Engineer: The target is an Hpt domain-containing protein from Gemmobacter: MQPRTMPDSKGDTETCLLGDGGTLRDILMLAGPDIAPRLLAQITADLTQTANQLRPALAQRDWPLIRAQTHVLISVAGTIGAMGLHAEACRLNTAAHLRDEAQTAALAPALMDDLSRLIALIDALGTAP

The starting minibinder is: SSERAKRLLKFLFENGADAYALKKIINILSPRVTREVVNELEEEFGDRSPDYKELFEELKKRY

Predicted structure:
């Protein structure tokens, strides 16, 4: 009940969204300076596209589109270690398969907020040298 | 470099990265991914899951 009363540490927010951050950091380190920006750009693009598609799909109860976009989130979030968002995406994907309007409405606000925060976090990493 | 791309892909496979995400990352790495890299990765990871086996079948058609 009290995620917003956590200490005002950026590290606590990153832990919620990216775990210890080590998975993404290791990916970027292994990719190196000429590939890492392209990976970050692709991650940002995928997450941004998903947010842009998912928001109206939820409002319109477009179950196939909700399933497709949550599948993208499951894949991307799992790969970069964003395991909170990954879990939320799995739950929303399941609700969309069941066409469960109540559960979808219950899950969507937290997922969309976490997705927006993750996009901002990833974007900030891409602008740091 | 082909060696750096191989090390990145090994890391992703070892951590159980989703085949969908692996395919996207391989596309980004593509000029650096060789048949030798694909064969080596398949030998190590190809039997770890049905999804990985299917991924390598697709990659072998490409590389």

Analyst: Every structure and every verdict on binding here is computed rather than measured.

Engineer: Is the interaction likely to be reinforced by changing binder arginine 4 to methionine and isoleucine 25 to leucine?

Analyst: No, likely badly undermined. In the first helix, Arg4 hydrogen-bonds to the backbone of target Met29 and Leu30, while Ile25 in the second helix rests against target Leu39. The variant has no reliable bound model. Methionine cannot donate those hydrogen bonds, a plausible cause, though either substitution could be responsible.

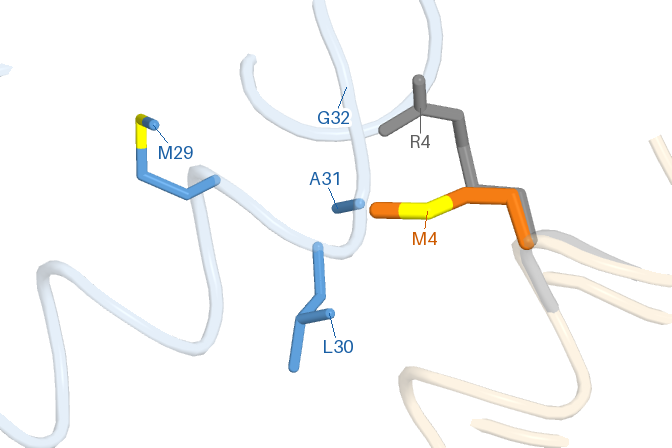
Arginine 4 to methionine, overlaid on the earlier pose near target Met29 and Leu30, with the old side chain gray, the new one orange and target residues blue. Each close-up shows one of several predicted models, with close polar atoms joined by dashes; a bond that most other predictions lack is treated as absent in the text.

Engineer: Is a design with leucine 12 to phenylalanine and tyrosine 20 to lysine expected to bind less well than the baseline?

Analyst: Yes, it is expected to bind much less well. Binder Leu12 normally meets target Ile27, and binder Tyr20 meets target Ser75. Either the added bulk or the new charge might be unwelcome, but there is no dependable pose to show which.

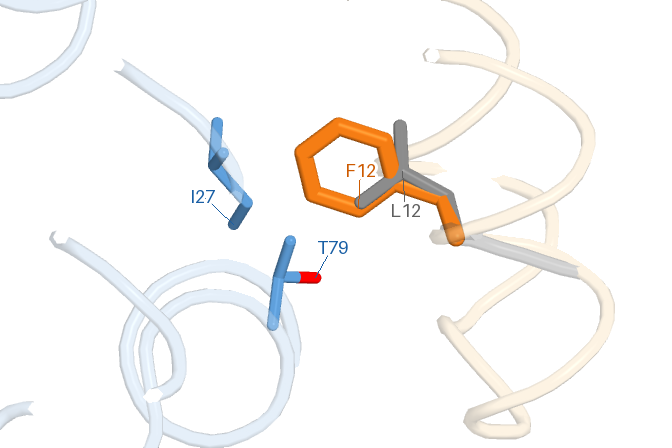
Leucine 12 to phenylalanine, overlaid on the earlier pose near target Ile27 and Thr79.

Engineer: What is your best estimate for leucine 8 to glycine?

Analyst: It greatly weakens predicted binding. Binder Leu8 nestles among target Ile27, Leu30 and Ala31. The variant's placement is uncertain, but glycine presumably leaves that hydrophobic patch uncovered and may loosen the first helix.

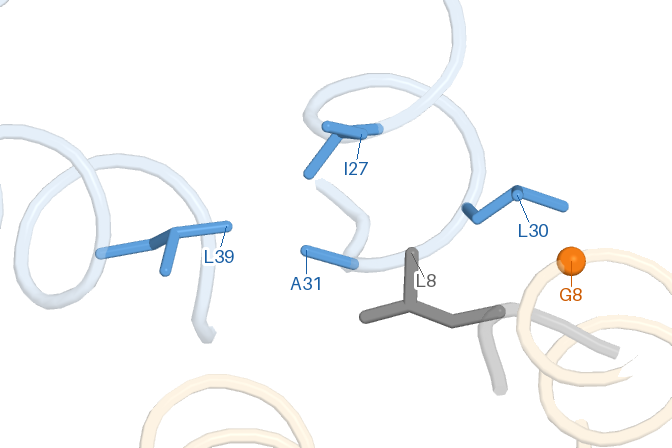
Leucine 8 to glycine, with target Ile27, Leu30 and Ala31.

Engineer: Does phenylalanine 11 to leucine reduce binding?

Analyst: Yes, a sharp reduction is predicted. One helical turn beyond Leu8, the binder's Phe11 ring covers target Asp26, Ile27 and Leu30. Leucine yields no trustworthy complex, suggesting that a smaller hydrophobic group cannot replace that broad face.

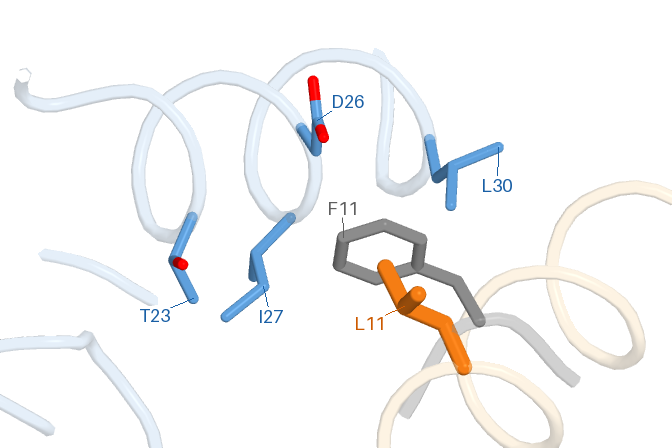
Phenylalanine 11 to leucine, with target Asp26, Ile27 and Leu30.

Engineer: Would phenylalanine 11 to methionine, with arginine 32 to leucine, hurt how the binder sticks?

Analyst: Yes, it's predicted to hurt a lot. The same ring goes, along with binder Arg32, which forms a salt bridge with target Asp34 and leans on target Ile35. The new contacts are unresolved, and the two effects cannot be separated.

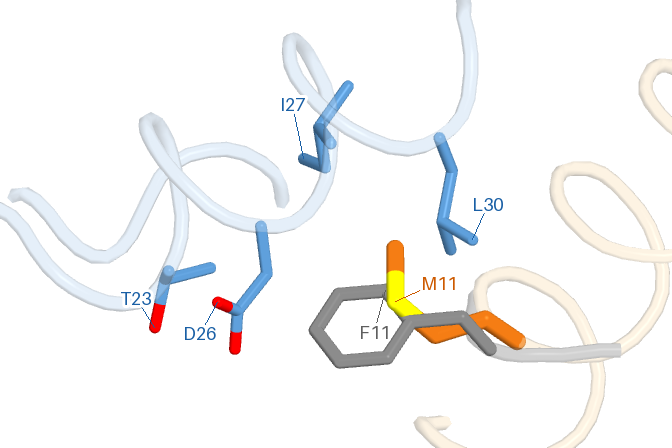
Phenylalanine 11 to methionine, with target Asp26, Ile27 and Leu30.

Engineer: Do leucine 8 to phenylalanine and alanine 17 to glycine loosen the binder's hold?

Analyst: Yes, the predicted hold is far weaker, and no convincing pose emerges. A ring may crowd the space Leu8 fills beside target Ile27 and Leu30. Binder Ala17 only grazes target Thr79, but glycine could make its loop too flexible.

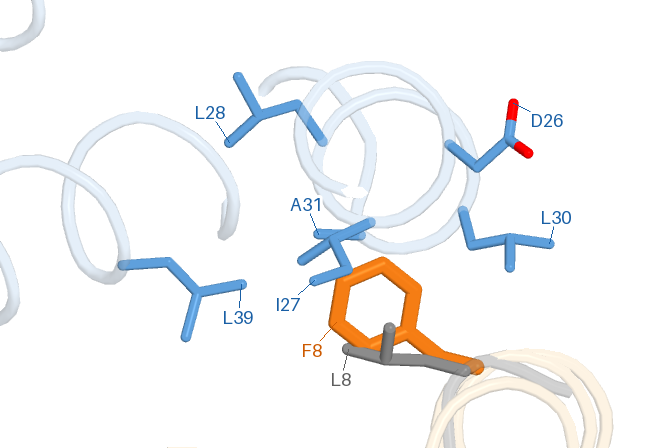
Leucine 8 to phenylalanine, overlaid on the earlier pose near target Ile27, Leu30 and Ala31.

Engineer: Is the interaction likely to be reinforced by alanine 21 to methionine?

Analyst: Yes, likely reinforced. In the second helix, Ala21 touches target Thr79 and makes a backbone hydrogen bond to target Ser75. Methionine lacks that bond but lies against target Ser75, Val76 and Thr79, probably burying more surface. Binder Arg32 also no longer sits close to the like charge of target Arg38. This design becomes the baseline.

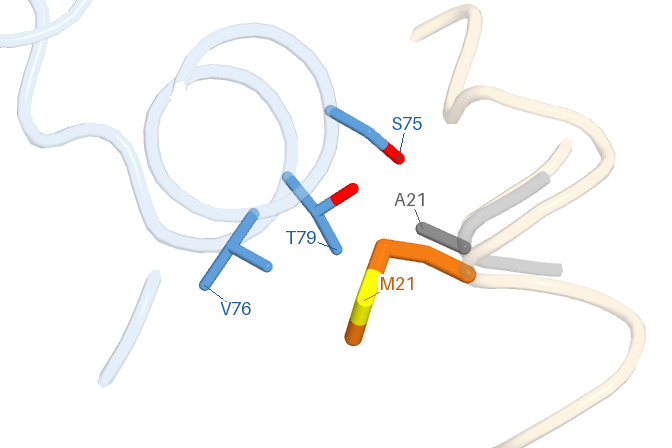
Alanine 21 to methionine, with target Ser75, Val76 and Thr79.

Engineer: Would arginine 4 to glutamate and tyrosine 20 to methionine be expected to weaken binding?

Analyst: Yes, the pair is expected to weaken it. Glu4 loses arginine's hydrogen bonds and merely brushes target Leu30. Binder Tyr20 contacts target Val72 and Ser75 in this baseline, whereas methionine hardly reaches Ser75. Binder Lys24 also loses its packing against target Asp46, so several losses could contribute.

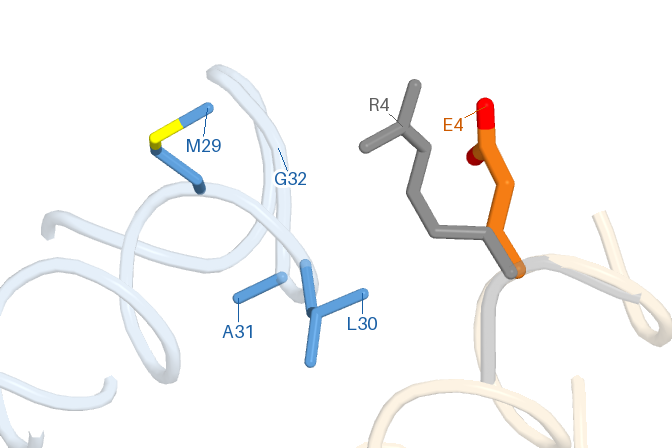
Arginine 4 to glutamate, with target Met29 through Gly32.

Engineer: What do you estimate for leucine 8 to isoleucine with arginine 32 to tyrosine?

Analyst: Predicted binding is much weaker. Ile8 keeps target Leu30 and Ala31 but loses Ile27, while Tyr32 still meets target Ile35. Binder Arg4 trades its backbone bonds and its contact with target Gly32 for a salt bridge with target Asp34. Isoleucine's branching may disturb the first helix's fit, though tyrosine could share the blame.

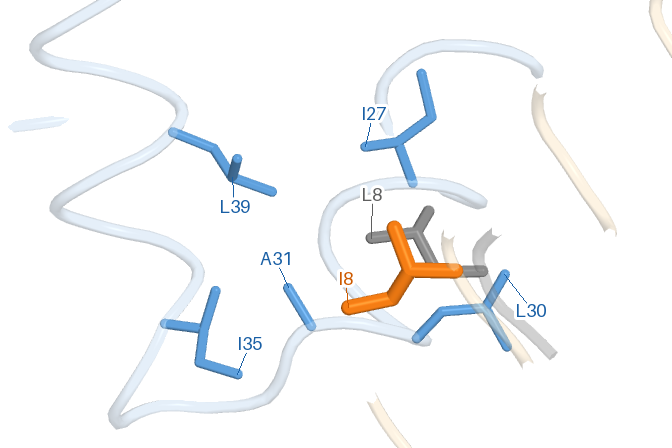
Leucine 8 to isoleucine, with target Ile27, Leu30 and Ala31.

Engineer: Does lysine 24 to alanine reduce binding?

Analyst: Yes, it reduces predicted binding. From the second helix, Lys24 lies against target Asp46 and forms a salt bridge with it. Alanine makes no lasting contact, so the charge pair appears useful.

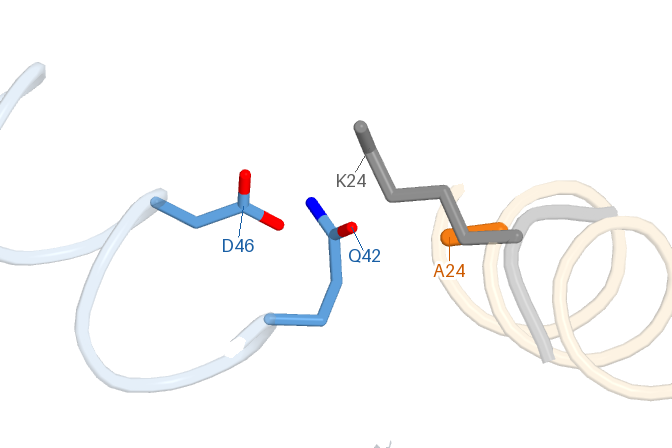
Lysine 24 to alanine, with target Gln42 and Asp46.

Engineer: Would arginine 4 to glutamine, with methionine 21 back to alanine, hurt?

Analyst: Yes, it's predicted to hurt badly. Gln4 only skims target Leu30, Ala31 and Gly32, without hydrogen bonds. Ala21 recovers its backbone bond to target Ser75 but gives up methionine's wider coverage. Both helices seem to lose grip.

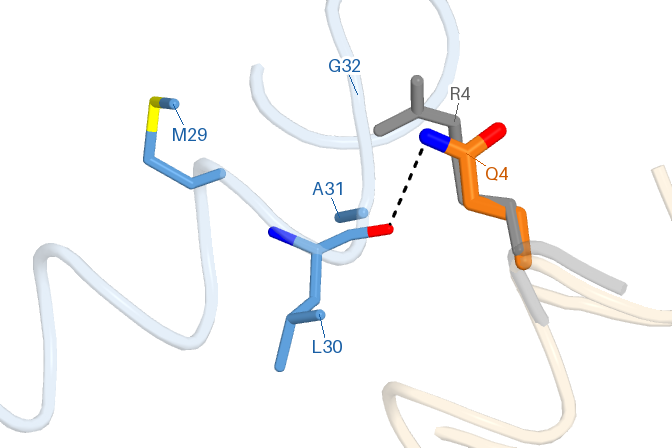
Arginine 4 to glutamine, with target Met29 through Gly32.

Engineer: Do phenylalanine 11 to serine and methionine 21 to serine reduce the hold?

Analyst: Yes, the modelled hold drops steeply. Small polar side chains replace the ring over target Ile27 and Leu30 and the methionine beside target Val76. The binder cannot be placed with confidence, but lost hydrophobic contact is a reasonable explanation.

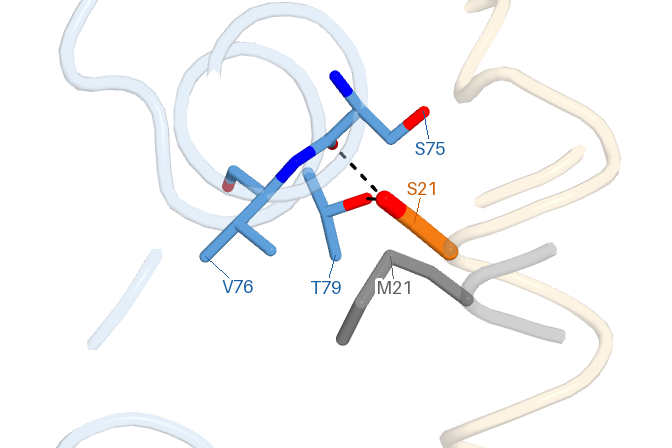
Methionine 21 to serine, with target Ser75, Val76 and Thr79.

Engineer: Is the interaction likely to be reinforced by arginine 4 to glutamate alone?

Analyst: No, likely undermined. Again Glu4 keeps just a glancing contact with target Leu30, and binder Arg32 now sits near the positive charge of target Arg38. Arginine can donate hydrogen bonds to backbone carbonyls and glutamate cannot, which may explain the loss even with binder Tyr20 intact.

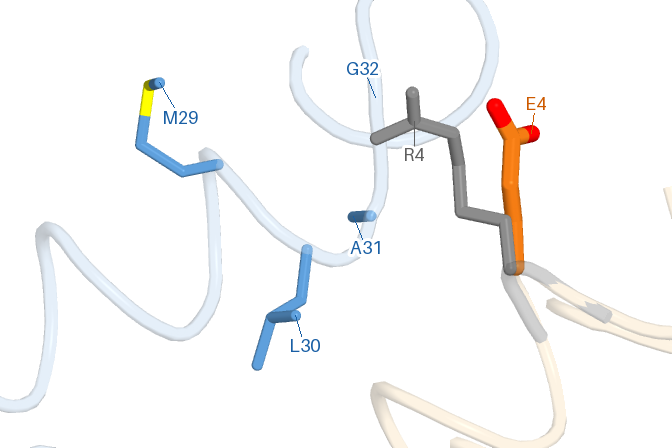
Arginine 4 to glutamate, with target Met29 through Gly32.

Engineer: Is the arginine 4 to isoleucine design expected to bind less well than the baseline?

Analyst: Yes, it is expected to bind far less well, with no settled pose. Although Arg4 lies along target Leu30, Ala31 and Gly32, a hydrophobic replacement apparently cannot make up for its reach and hydrogen bonding.

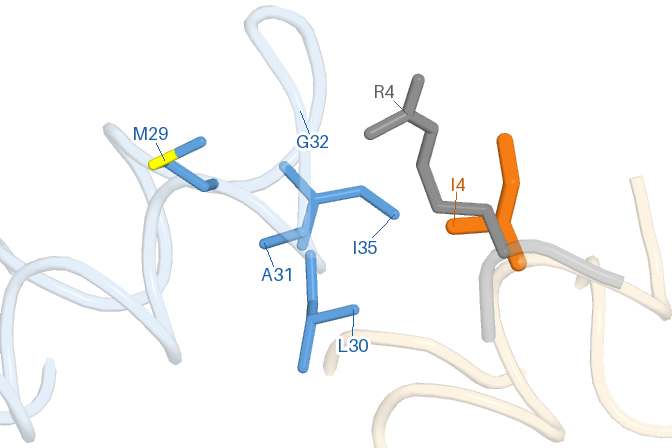
Arginine 4 to isoleucine, with target Met29 through Gly32 and Ile35.

Engineer: What is your estimate for lysine 6 to leucine with alanine 17 to threonine?

Analyst: The pair strengthens predicted binding. In the binder's loop, Thr17 settles against target Thr79, which alanine scarcely reaches, although binder Tyr20 loses contact with target Ser75. Position 6 has no steady contact before or after. Threonine offers the visible explanation, but leucine could help through the binder's own fold. Both substitutions enter the baseline.

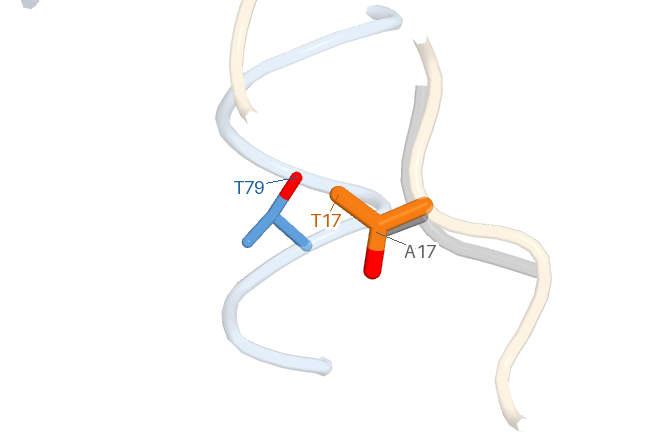
Alanine 17 to threonine, with target Thr79.

Engineer: Do tyrosine 20 to phenylalanine and leucine 29 to tyrosine reduce binding?

Analyst: Yes, computed binding falls. Binder Tyr20 rests on target Val72, while phenylalanine only brushes Val72 and Ser75. Tyr29 keeps leucine's contact with target Ile35 and adds contact with target Ala31, including a hydrogen bond to its backbone. An extra bond does not guarantee a gain, and either substitution could carry the cost.

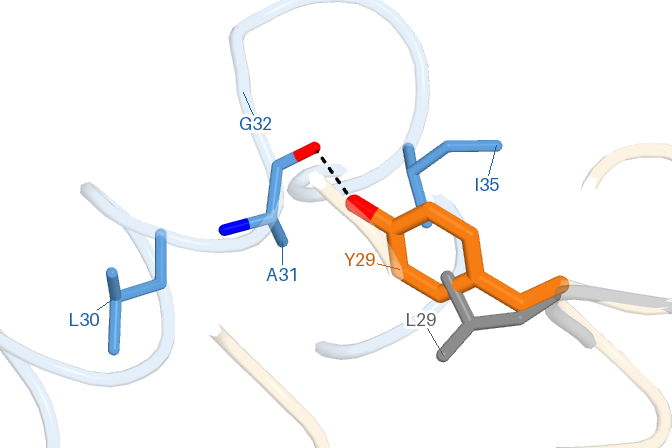
Leucine 29 to tyrosine, with target Ala31 and Ile35.

Engineer: Would aspartate 18 to serine and glutamate 36 to serine hurt?

Analyst: No, likely no real effect. In the loop, Ser18 loses aspartate's hydrogen bond to target Ser75 and retains only a faint contact. Position 36, in the third helix, has no steady target contact either way. That bond seems dispensable here, and the baseline is unchanged.

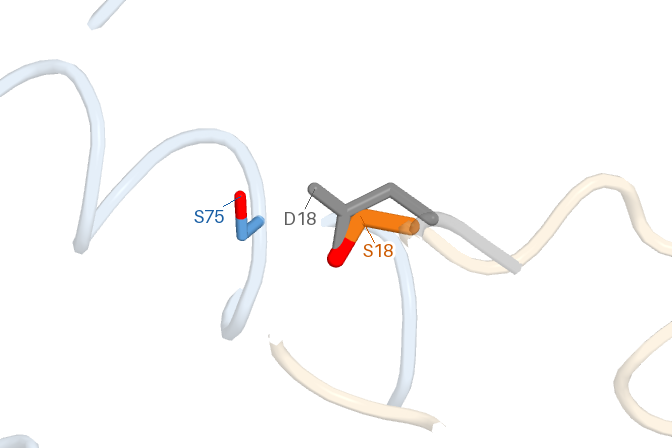
Aspartate 18 to serine, with target Ser75.

Engineer: Do leucine 29 to arginine and arginine 32 to methionine loosen the hold?

Analyst: Yes, the expected hold is greatly reduced. Arg29 still meets target Ile35 and bonds to the backbone of target Ala31, but Met32 gives up its position's contact with Ile35. Binder Arg4 also loses its bond to target Leu30 and its contact with Ala31. Perhaps the two arginines compete for this stretch of backbone.

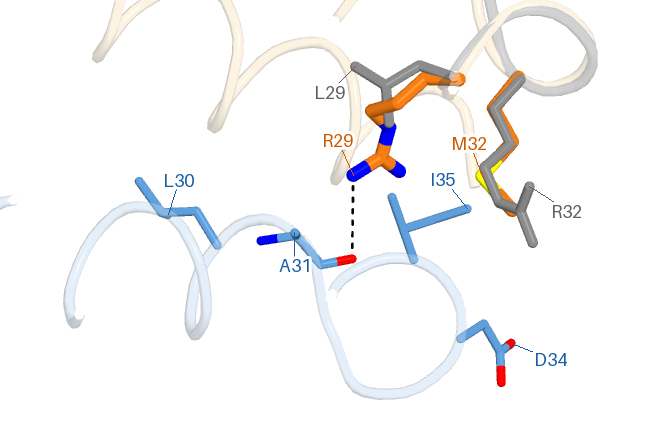
Leucine 29 to arginine and arginine 32 to methionine, with target Ala31, Asp34 and Ile35.

Engineer: Is the interaction likely to be reinforced by arginine 4 to glutamine alone?

Analyst: No, likely undermined. Gln4 hydrogen-bonds to the backbone of target Ala31 instead of Met29 and Leu30, and arginine's packing is lost. A shorter, neutral donor appears to be an incomplete substitute.

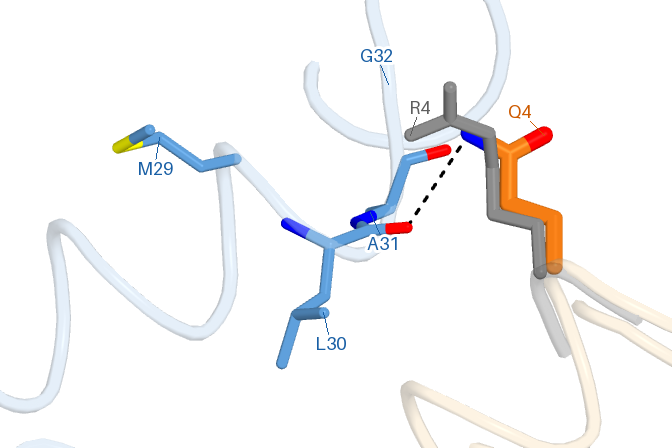
Arginine 4 to glutamine, with target Met29 through Gly32.

Engineer: Which design comes out best overall?

Analyst: The one carrying lysine 6 to leucine, alanine 17 to threonine and alanine 21 to methionine, which is predicted to bind far better than the start: SSERALRLLKFLFENGTDAYMLKKIINILSPRVTREVVNELEEEFGDRSPDYKELFEELKKRY

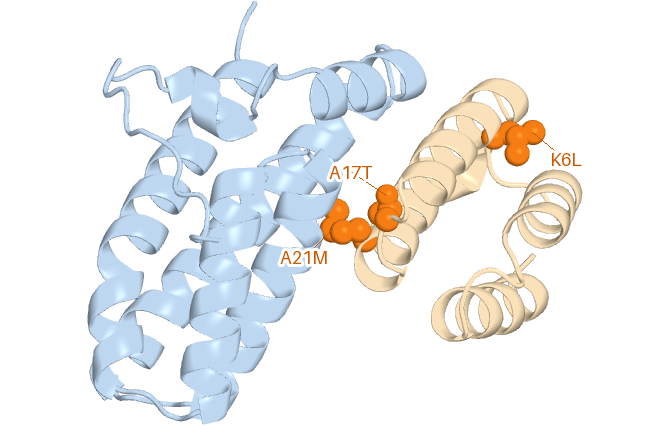
The final complex, with the target pale blue, the binder pale orange and the side chains that differ from the start as orange spheres.

Engineer: What does this target want from a binder?

Analyst: On the binder's first helix, the predictions favor Arg4 bonding to the backbone of target Met29 and Leu30, with Leu8 and aromatic Phe11 covering the patch around target Ile27 and Leu30. On the second, they favor long, hydrophobic Met21 beside target Val76 and Thr79, and positive Lys24 opposite target Asp46. Binder Thr17 and Leu6 are favored as a pair.

The best design also keeps binder Leu12, Tyr20, Ile25, Leu29 and Arg32 at the interface, though evidence for them comes only from paired substitutions, and its Ile28 is untested. The predictions argue against replacing Arg4, shrinking Leu8 or Phe11, or removing the Lys24 salt bridge, and they suggest caution with new polar contacts that come at the expense of Arg4's bonds to the target backbone.